The starting design was an 89-residue helical minibinder with no reliably defined position on its target, a transcription termination/antitermination NusG family protein from Enterobacteriaceae. Every structure and binding outcome described here came from computation, not from experiment.

Target sequence: MKGQKQFYLLQCSPHFHQSVLLQLSRSGIAYYNPVIRTFYKRRDCSAYRGQIMPMFPGYVFVLLDFEVVHPSCFTRMKNVYGLVSFGEYPAEVPLSVINEVALLNKSNFC

Starting design: QSKYEKMLKMIEKMQKKMDKIFKKLKKGEKPPEDPELEKMLKEVLKAGNLGEFKINPNTKDAKEAREQMDKLEELFYKYLIIEGKARLQ

Predicted structure:
């Protein structure tokens, strides 16, 4: 369908995951970045701290229409390895996978 | 050649292990831990781009190459779902 966006999976450095999200936002690229909430005890106090982390470090679902955004733009993004492909072309992520991930994220205790 | 055959055998082995896990999940049972499968899947995820499993473009059987790519893609998505469930813990 012309002009319809499809989901793809962007692979990036896990260490720079958040800065990649910022680059996507600045480029006007819509993304879905599922997160998990973790809790840990700091060494210098007895209180627990909440932390938000990517569910899939180094992976971001991006919503693209290749008539608008050429895949080569990702080869120039810092700390981005590219779009996941199983051959010559980037792989479309099935909506069933997106829905299952969304259900997991919703079940994340809040 | 040998790299291609290794890849096909690895895909087949991973697929068999994943099928057993999903059978147990459908029955509402907890699947047994499979450290070998976890290691193989983490190596794929750690490498990041599944381009290491790309089919040699010089293959003349485009249908077979497409089937192998579809199998790799399905396996990768199954791994993501399993990893996501494990991280929710």
């Amino acid at each position: 369908m012309k002009g319809q966006k499809q989901f793809y999976l962007l692979q990036c450095s896990p260490h720079f995951h958040q800065s990649v999200l910022l680059q996507l936002s600045r480029s006007g690229i819509a993304y879905y970045n599922p997160v998990i909430r973790t809790f840990y005890k700091r060494r210098d106090c007895s209180a627990y701290r909440g932390q938000i982390m990517p569910m899939f470090p180094g992976y971001v679902f991006v919503l693209l229409d290749f008539e608008v955004v050429h895949p080569s733009c990702f080869t120039r993004m810092k700390n981005v390895y590219g779009l996941v492909s199983f051959g010559e072309y980037p792989a479309e992520v099935p909506l069933s996978v997106i829905n299952e991930v969304a259900l997991l994220n919703k079940s994340n205790f809040c | 050649q040998s790299k291609y055959e290794k890849m096909l055998k690895m895909i087949e082995k991973m697929q068999k292990k994943m099928d057993k896990i999903f059978k147990k999940l459908k029955k509402g049972e907890k699947p047994p831990e499979d450290p070998e499968l976890e290691k193989m899947l983490k190596e794929v995820l750690k490498a990041g781009n599944l381009g290491e499993f790309k089919i040699n473009p010089n293959t003349k059987d485009a249908k077979e190459a497409r089937e192998q790519m579809d199998k790799l893609e399905e396996l990768f998505y199954k791994y993501l779902i399993i990893e996501g469930k494990a991280r929710l813990q």

Each mutant was compared with the parent sequence, meaning the best design up to that point. Substitutions were always in the binder, and residues belong to the binder unless identified as the target's.

## Mutant 1: Glu73Met

The substitution modeled here was Glu73Met, and it appeared to impair predicted binding. It replaced an acidic side chain in helix 3 with a flexible, nonpolar one. Neither version could be placed reliably on the target, so contacts offered no explanation.

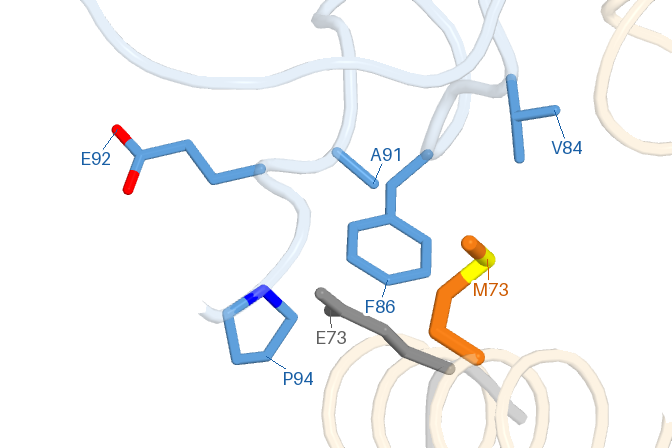
Glu73Met with target Val84, Phe86, Ala91, Glu92 and Pro94, showing the old side chain in gray, the new one in orange and target residues in blue. The close-ups each come from a single predicted structure, whose polar contacts are dashed; the text counts only contacts that most of the models share.

## Mutant 2: Leu80Trp

Introduced into the parent sequence, Leu80Trp loosened predicted binding. This helix 3 position stayed hydrophobic but took on a much larger, rigid ring. Bulk may have been the difficulty, although the binder's placement remained too uncertain to tell.

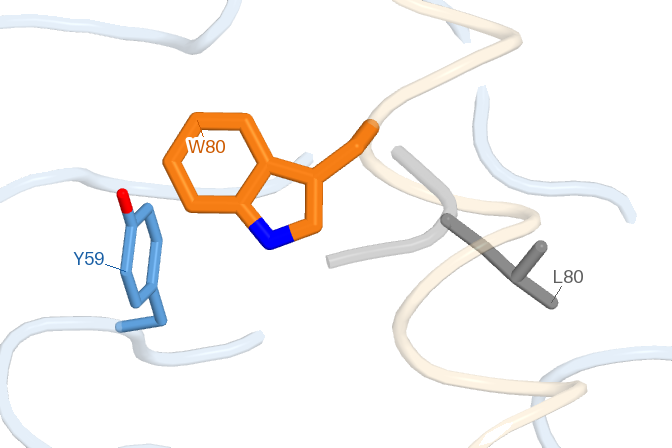
Leu80Trp with target Tyr59, the old binder overlaid on the new pose.

## Mutant 3: Leu80Met and Leu88Tyr

Leu80Met and Leu88Tyr were evaluated together, and the result was a looser predicted binder than the parent sequence. One leucine in helix 3 became an unbranched thioether and the other an aromatic phenol. No dependable interface emerged, and their effects could not be separated.

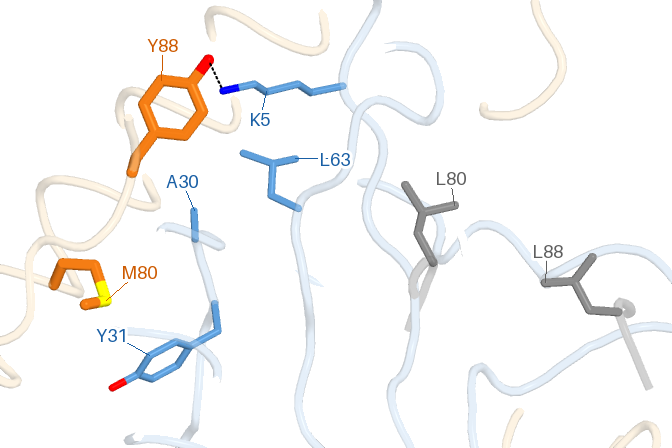
Leu88Tyr and Leu80Met with target Lys5, Ala30, Tyr31 and Leu63, the old binder overlaid on the new pose.

## Mutant 4: Ala47Leu and Tyr77His

Ala47Leu with Tyr77His appeared to impair modeled binding. The first added nonpolar bulk to helix 2, while the second put a smaller, more polar ring in helix 3. With the binding arrangement still unresolved, the loss could not be traced to any contact.

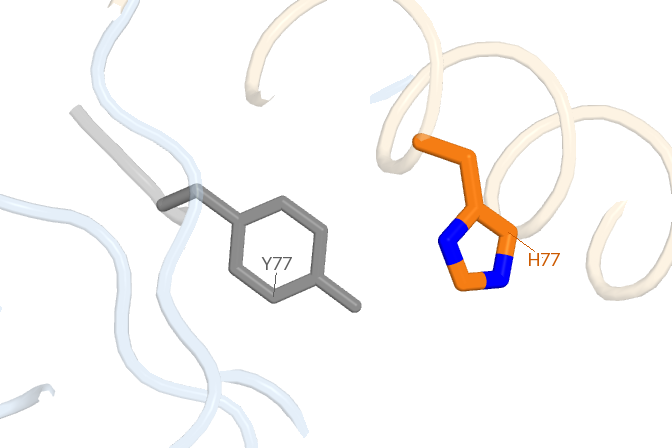
Tyr77His, with the old binder overlaid on the new pose and no target residue near enough to draw.

## Mutant 5: Ile81Arg

Taken alone, Ile81Arg was predicted to bind less tightly than the parent sequence. A branched hydrocarbon in helix 3 gave way to a long, positively charged side chain. Charge is costly to bury, but the uncertain models could not show whether that mattered here.

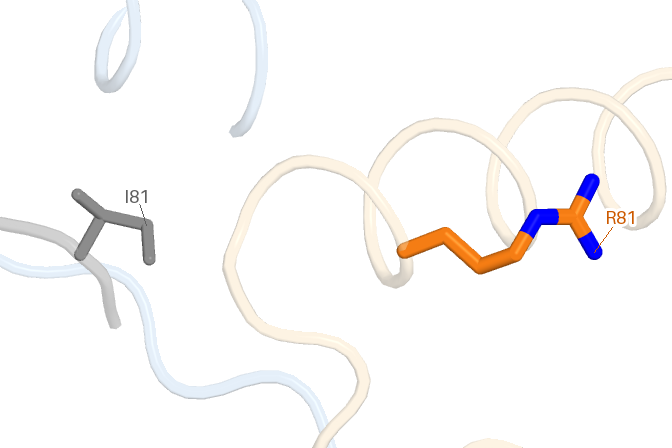
Ile81Arg, with the old binder superposed on the new pose and no target residue within drawing range.

## Mutant 6: Phe76Leu

The next substitution modeled was Phe76Leu, which appeared to weaken computed binding. Leucine kept this helix 3 position nonpolar but lacked the broad face of the ring. Lost packing surface was a plausible cause, though neither design had a trustworthy placement to support it.

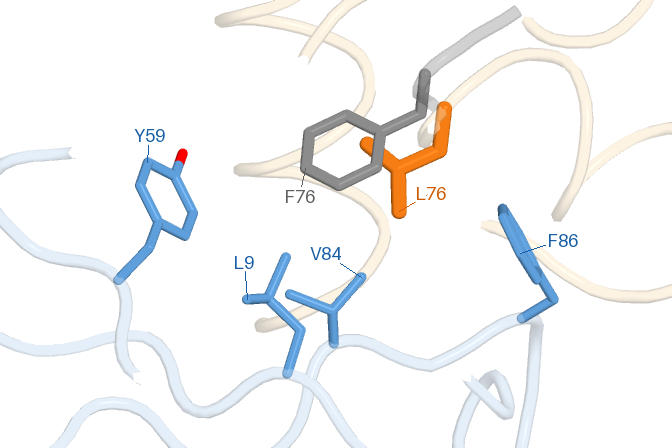
Leucine replacing Phe76, with target Leu9, Tyr59, Val84 and Phe86.

## Mutant 7: Leu88Gly

Built into the parent sequence, Leu88Gly loosened modeled binding. Glycine removed the side chain near the end of helix 3, and it generally makes helices more prone to fraying. Either effect could have contributed, but no well-defined contacts distinguished them.

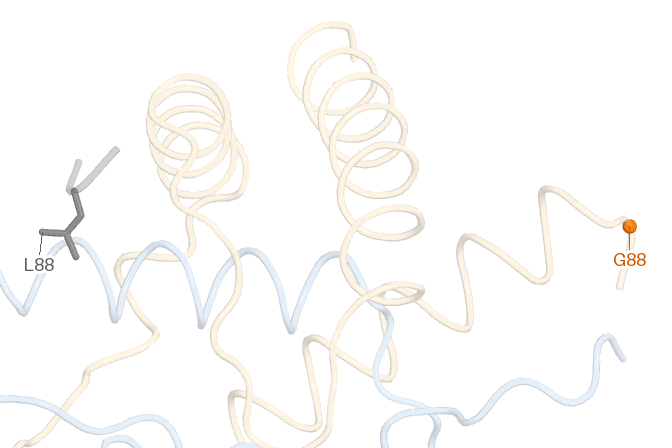
Leu88Gly, with the old binder overlaid on the new pose and no target residue near enough to draw.

## Mutant 8: Met69Glu and Leu72Ile

The pair under evaluation was Met69Glu and Leu72Ile, and it gave a weaker predicted binder. Helix 3 acquired a negative charge and a beta-branched residue, which usually suits a helix less well than leucine. The position on the target remained unsettled, leaving the cause open, and the starting design stayed the parent sequence.

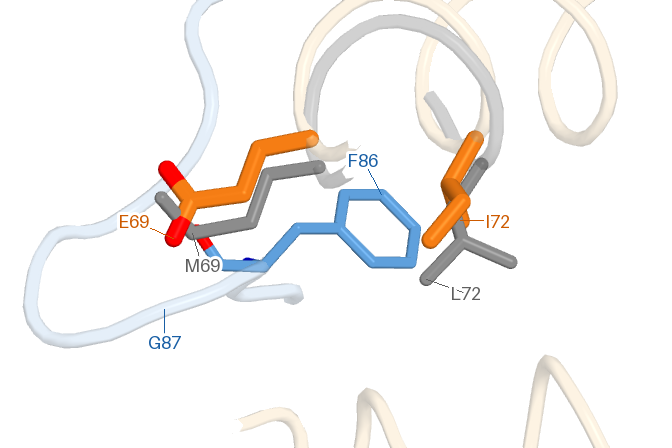
Met69Glu and Leu72Ile with target Phe86 and Gly87.

## Mutant 9: Tyr77Trp and Glu83Leu

Tyr77Trp with Glu83Leu appeared to improve predicted binding. Where the parent sequence had lacked a clear placement, helix 3 now made defined contacts. Trp77 lay against target Leu9, Val93, Pro94 and Val97, and Leu83 rested on target Phe56.

Both parts of the target were nonpolar, so a broader ring and a leucine in place of a carboxylate plausibly suited them. Neither substitution was tested alone, so the credit belonged to the pair. Both were carried forward in the new parent sequence.

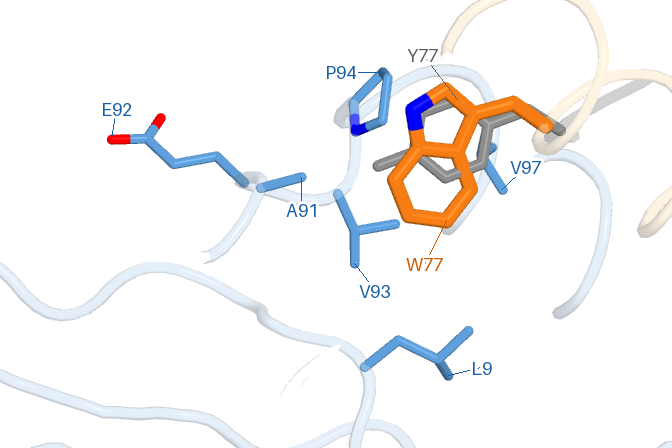
Tyr77Trp with target Leu9, Ala91, Glu92, Val93, Pro94 and Val97.

## Mutant 10: Thr59Pro

As a single change, Thr59Pro was predicted to bind far more tightly than the parent sequence. Neither threonine nor proline at this loop position touched the target consistently, yet the binder shifted. Glu12 gained a hydrogen bond to target Gln11, Asn49 lost its bond to that same residue, and Leu45 no longer packed against target Tyr59 and Val84.

Proline restricts the backbone, so a stiffer loop may have changed how the helices were presented. The exchanged contacts did not by themselves explain so large a gain. Pro59 joined the parent sequence.

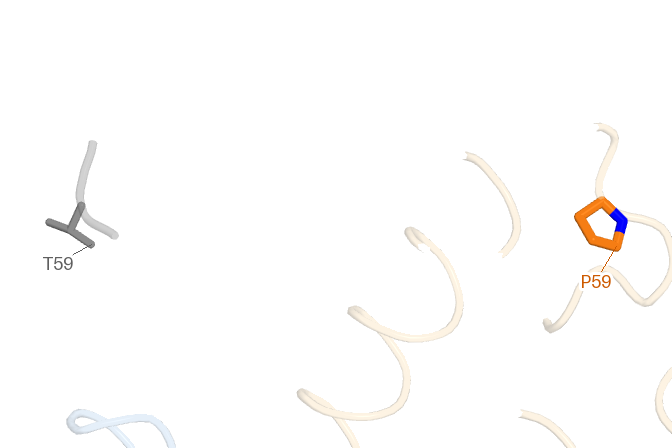
Thr59Pro, with the old binder superposed on the new pose and no target residue within drawing range.

## Mutant 11: Gln15Phe

Modeled in this case was Gln15Phe, which appeared to leave predicted binding about the same. Glutamine in helix 1 already lay against target Phe86, and phenylalanine kept that partner. An aromatic ring apparently offered no net advantage over the polar side chain, and the substitution was not kept.

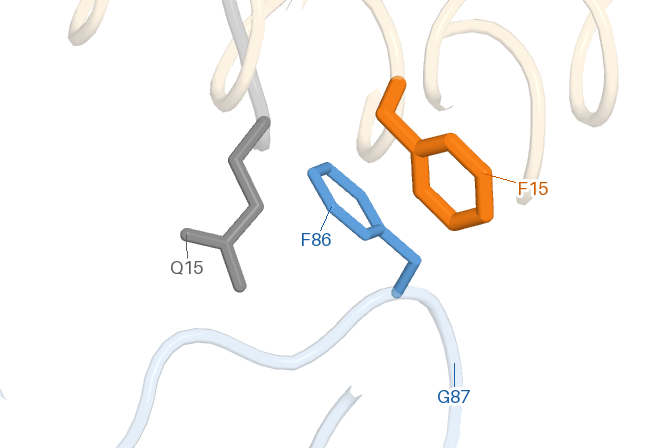
Gln15Phe with target Phe86 and Gly87, the old binder overlaid on the new pose.

## Mutant 12: Ile11Leu

Placed in the parent sequence, Ile11Leu tightened predicted binding. Isoleucine in helix 1 had made no persistent target contact, whereas leucine packed against target Tyr59. Leucine has the same size but branches farther from the backbone, which may have helped it reach the ring.

Elsewhere, Tyr4 gained a hydrogen bond to the backbone of target Met55, Asp19 gained one to the backbone of target Glu88, and Lys23 met target Gly87. The bond from Glu12 to target Gln11 was lost. The benefit may therefore have involved the seating of the whole helix. Leu11 was carried forward.

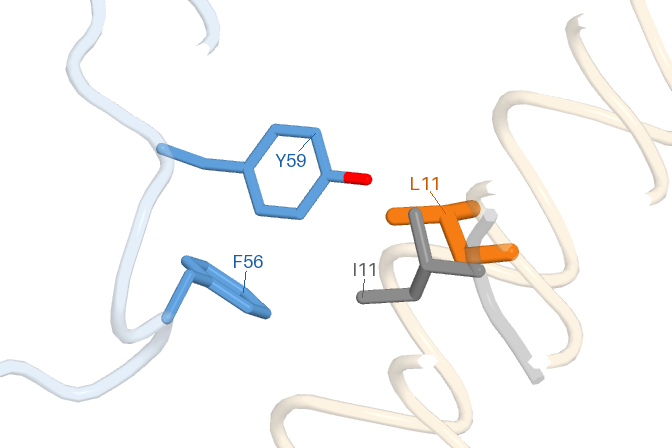
Ile11Leu with target Phe56 and Tyr59.

## Mutant 13: Glu73Asp and Leu80Phe

Glu73Asp and Leu80Phe, both in helix 3, were evaluated next and gave a looser predicted binder. The shorter Asp73 still packed against target Phe86. Phe80 kept leucine's partners, target Phe56 and Phe61, and also reached target Leu9 and Tyr59. Meanwhile, target Pro57 gained contact with Arg87 and lost it with Leu8.

Touching more residues thus did not guarantee a better design. A poorer fit for large rings at position 80 would agree with Leu80Trp, but the shortened acid could also have been responsible. Neither substitution was retained.

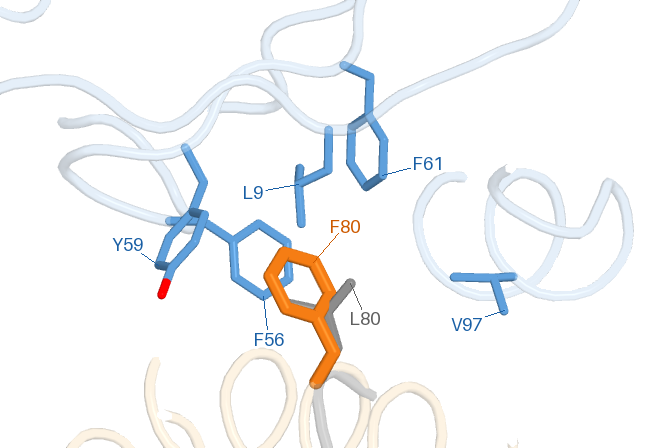
Leu80Phe with target Leu9, Phe56, Tyr59, Phe61 and Val97.

## Mutant 14: Met18Ile

Met18Ile appeared to impair computed binding severely. Methionine had reached from helix 1 to target Phe86, while isoleucine made no lasting target contact. Gln15 also lost its packing against that ring, and Asp19 lost its hydrogen bonds to the backbone of target Gly87 and Glu88.

New packing of Met69 against target Phe86 and of Phe76 against target Leu9 did not compensate. Methionine's length and flexibility probably helped seat helix 1 on this target loop, and Met18 stayed.

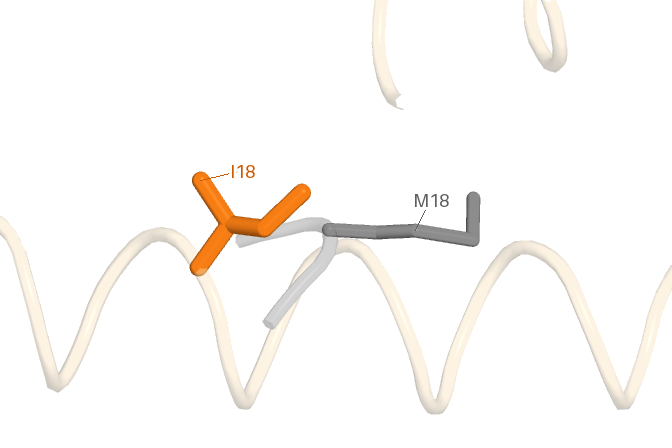
Met18Ile, with the old binder overlaid on the new pose and no target residue near enough to draw.

## Mutant 15: Lys26His

Taken alone, Lys26His was predicted to bind far less tightly than the parent sequence. Lysine in helix 1 had only grazed target Phe86, Gly87 and Tyr89, and histidine held no consistent contact. Farther along the helix, Tyr4 lost its bond to the backbone of target Met55, Leu8 left target Pro57, and Leu11 left target Tyr59.

In helix 3, Phe76 gained packing against target Leu9 and Arg87 against target Pro57. Lysine's faint contacts hardly explained the large drop, which may instead have reflected a displaced helix 1. Lys26 was kept.

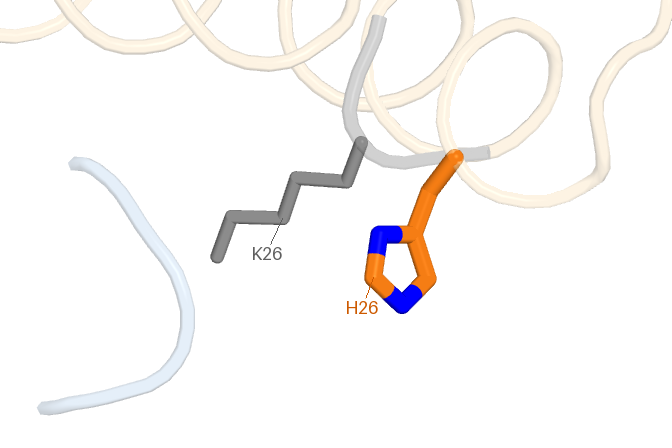
Lys26His, with the old binder superposed on the new pose and no target residue within drawing range.

## Mutant 16: Met18Arg and Leu83Gln

Modeled together, Met18Arg and Leu83Gln appeared to impair predicted binding greatly. Met18 had rested on target Phe86 and Leu83 on target Phe56, but neither replacement engaged the target steadily. Tyr4, Leu8 and Leu11 lost the same contacts as in the previous mutant. Gln15 gained a hydrogen bond to the backbone of target Phe86, Met69 packed against that residue, and Phe76 met target Leu9.

Charged or polar side chains were probably poor substitutes for nonpolar packing on these rings, although the share of each substitution was unknown. The parent sequence was unchanged.

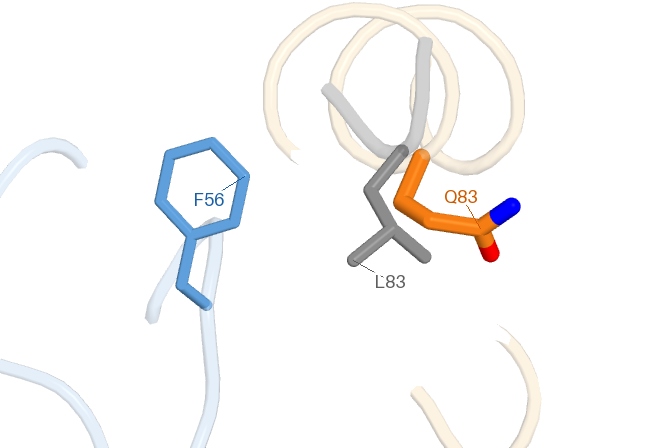
Leu83Gln with target Phe56.

## The final design and the target's preferences

The best design overall was mutant 12, carrying Ile11Leu, Thr59Pro, Tyr77Trp and Glu83Leu. It ranked far above the starting design in predicted binding, with a confidently modeled interface.

Final design: QSKYEKMLKMLEKMQKKMDKIFKKLKKGEKPPEDPELEKMLKEVLKAGNLGEFKINPNPKDAKEAREQMDKLEELFWKYLIILGKARLQ

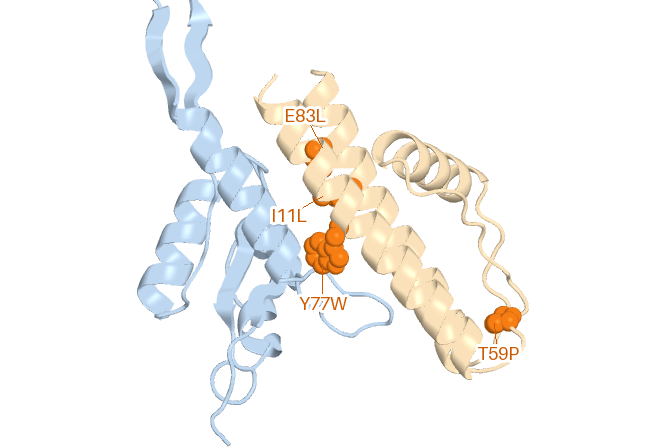
The whole final complex, with the target in pale blue, the binder in pale orange and side chains that differ from the start as orange spheres.

The predictions favored a largely nonpolar face built from helices 1 and 3. Gln15, Met18, Phe22, Glu73 and Phe76 gathered around target Phe86. Position 18 did best with long, flexible methionine, while position 15 accepted glutamine or phenylalanine. Leucines at 8 and 11 covered target Tyr59, and those at 80 and 83 covered target Phe56. Trp77, favored together with Leu83, spread its ring over target Leu9, Val93, Pro94 and Val97. Ile81, Lys85 and Leu88 extended the interface along target Glu100, Leu104 and Asn108.

The modeled hydrogen bonds went to the target's backbone: from Tyr4 to target Met55, Gln15 to target Ser85, Asp19 to target Gly87 and Glu88, and Arg87 to target Pro54 and Met55. Lys23 added a salt bridge with target Glu88. Proline at 59 and lysine at 26 were strongly favored despite little or no direct contact.

The predictions argued most clearly against isoleucine at 18, histidine at 26, and polar replacements at 18 and 83 together. On less certain structural grounds, they also favored avoiding large rings at 80 and keeping Glu73 and the nonpolar side chains of Phe76, Ile81 and Leu88.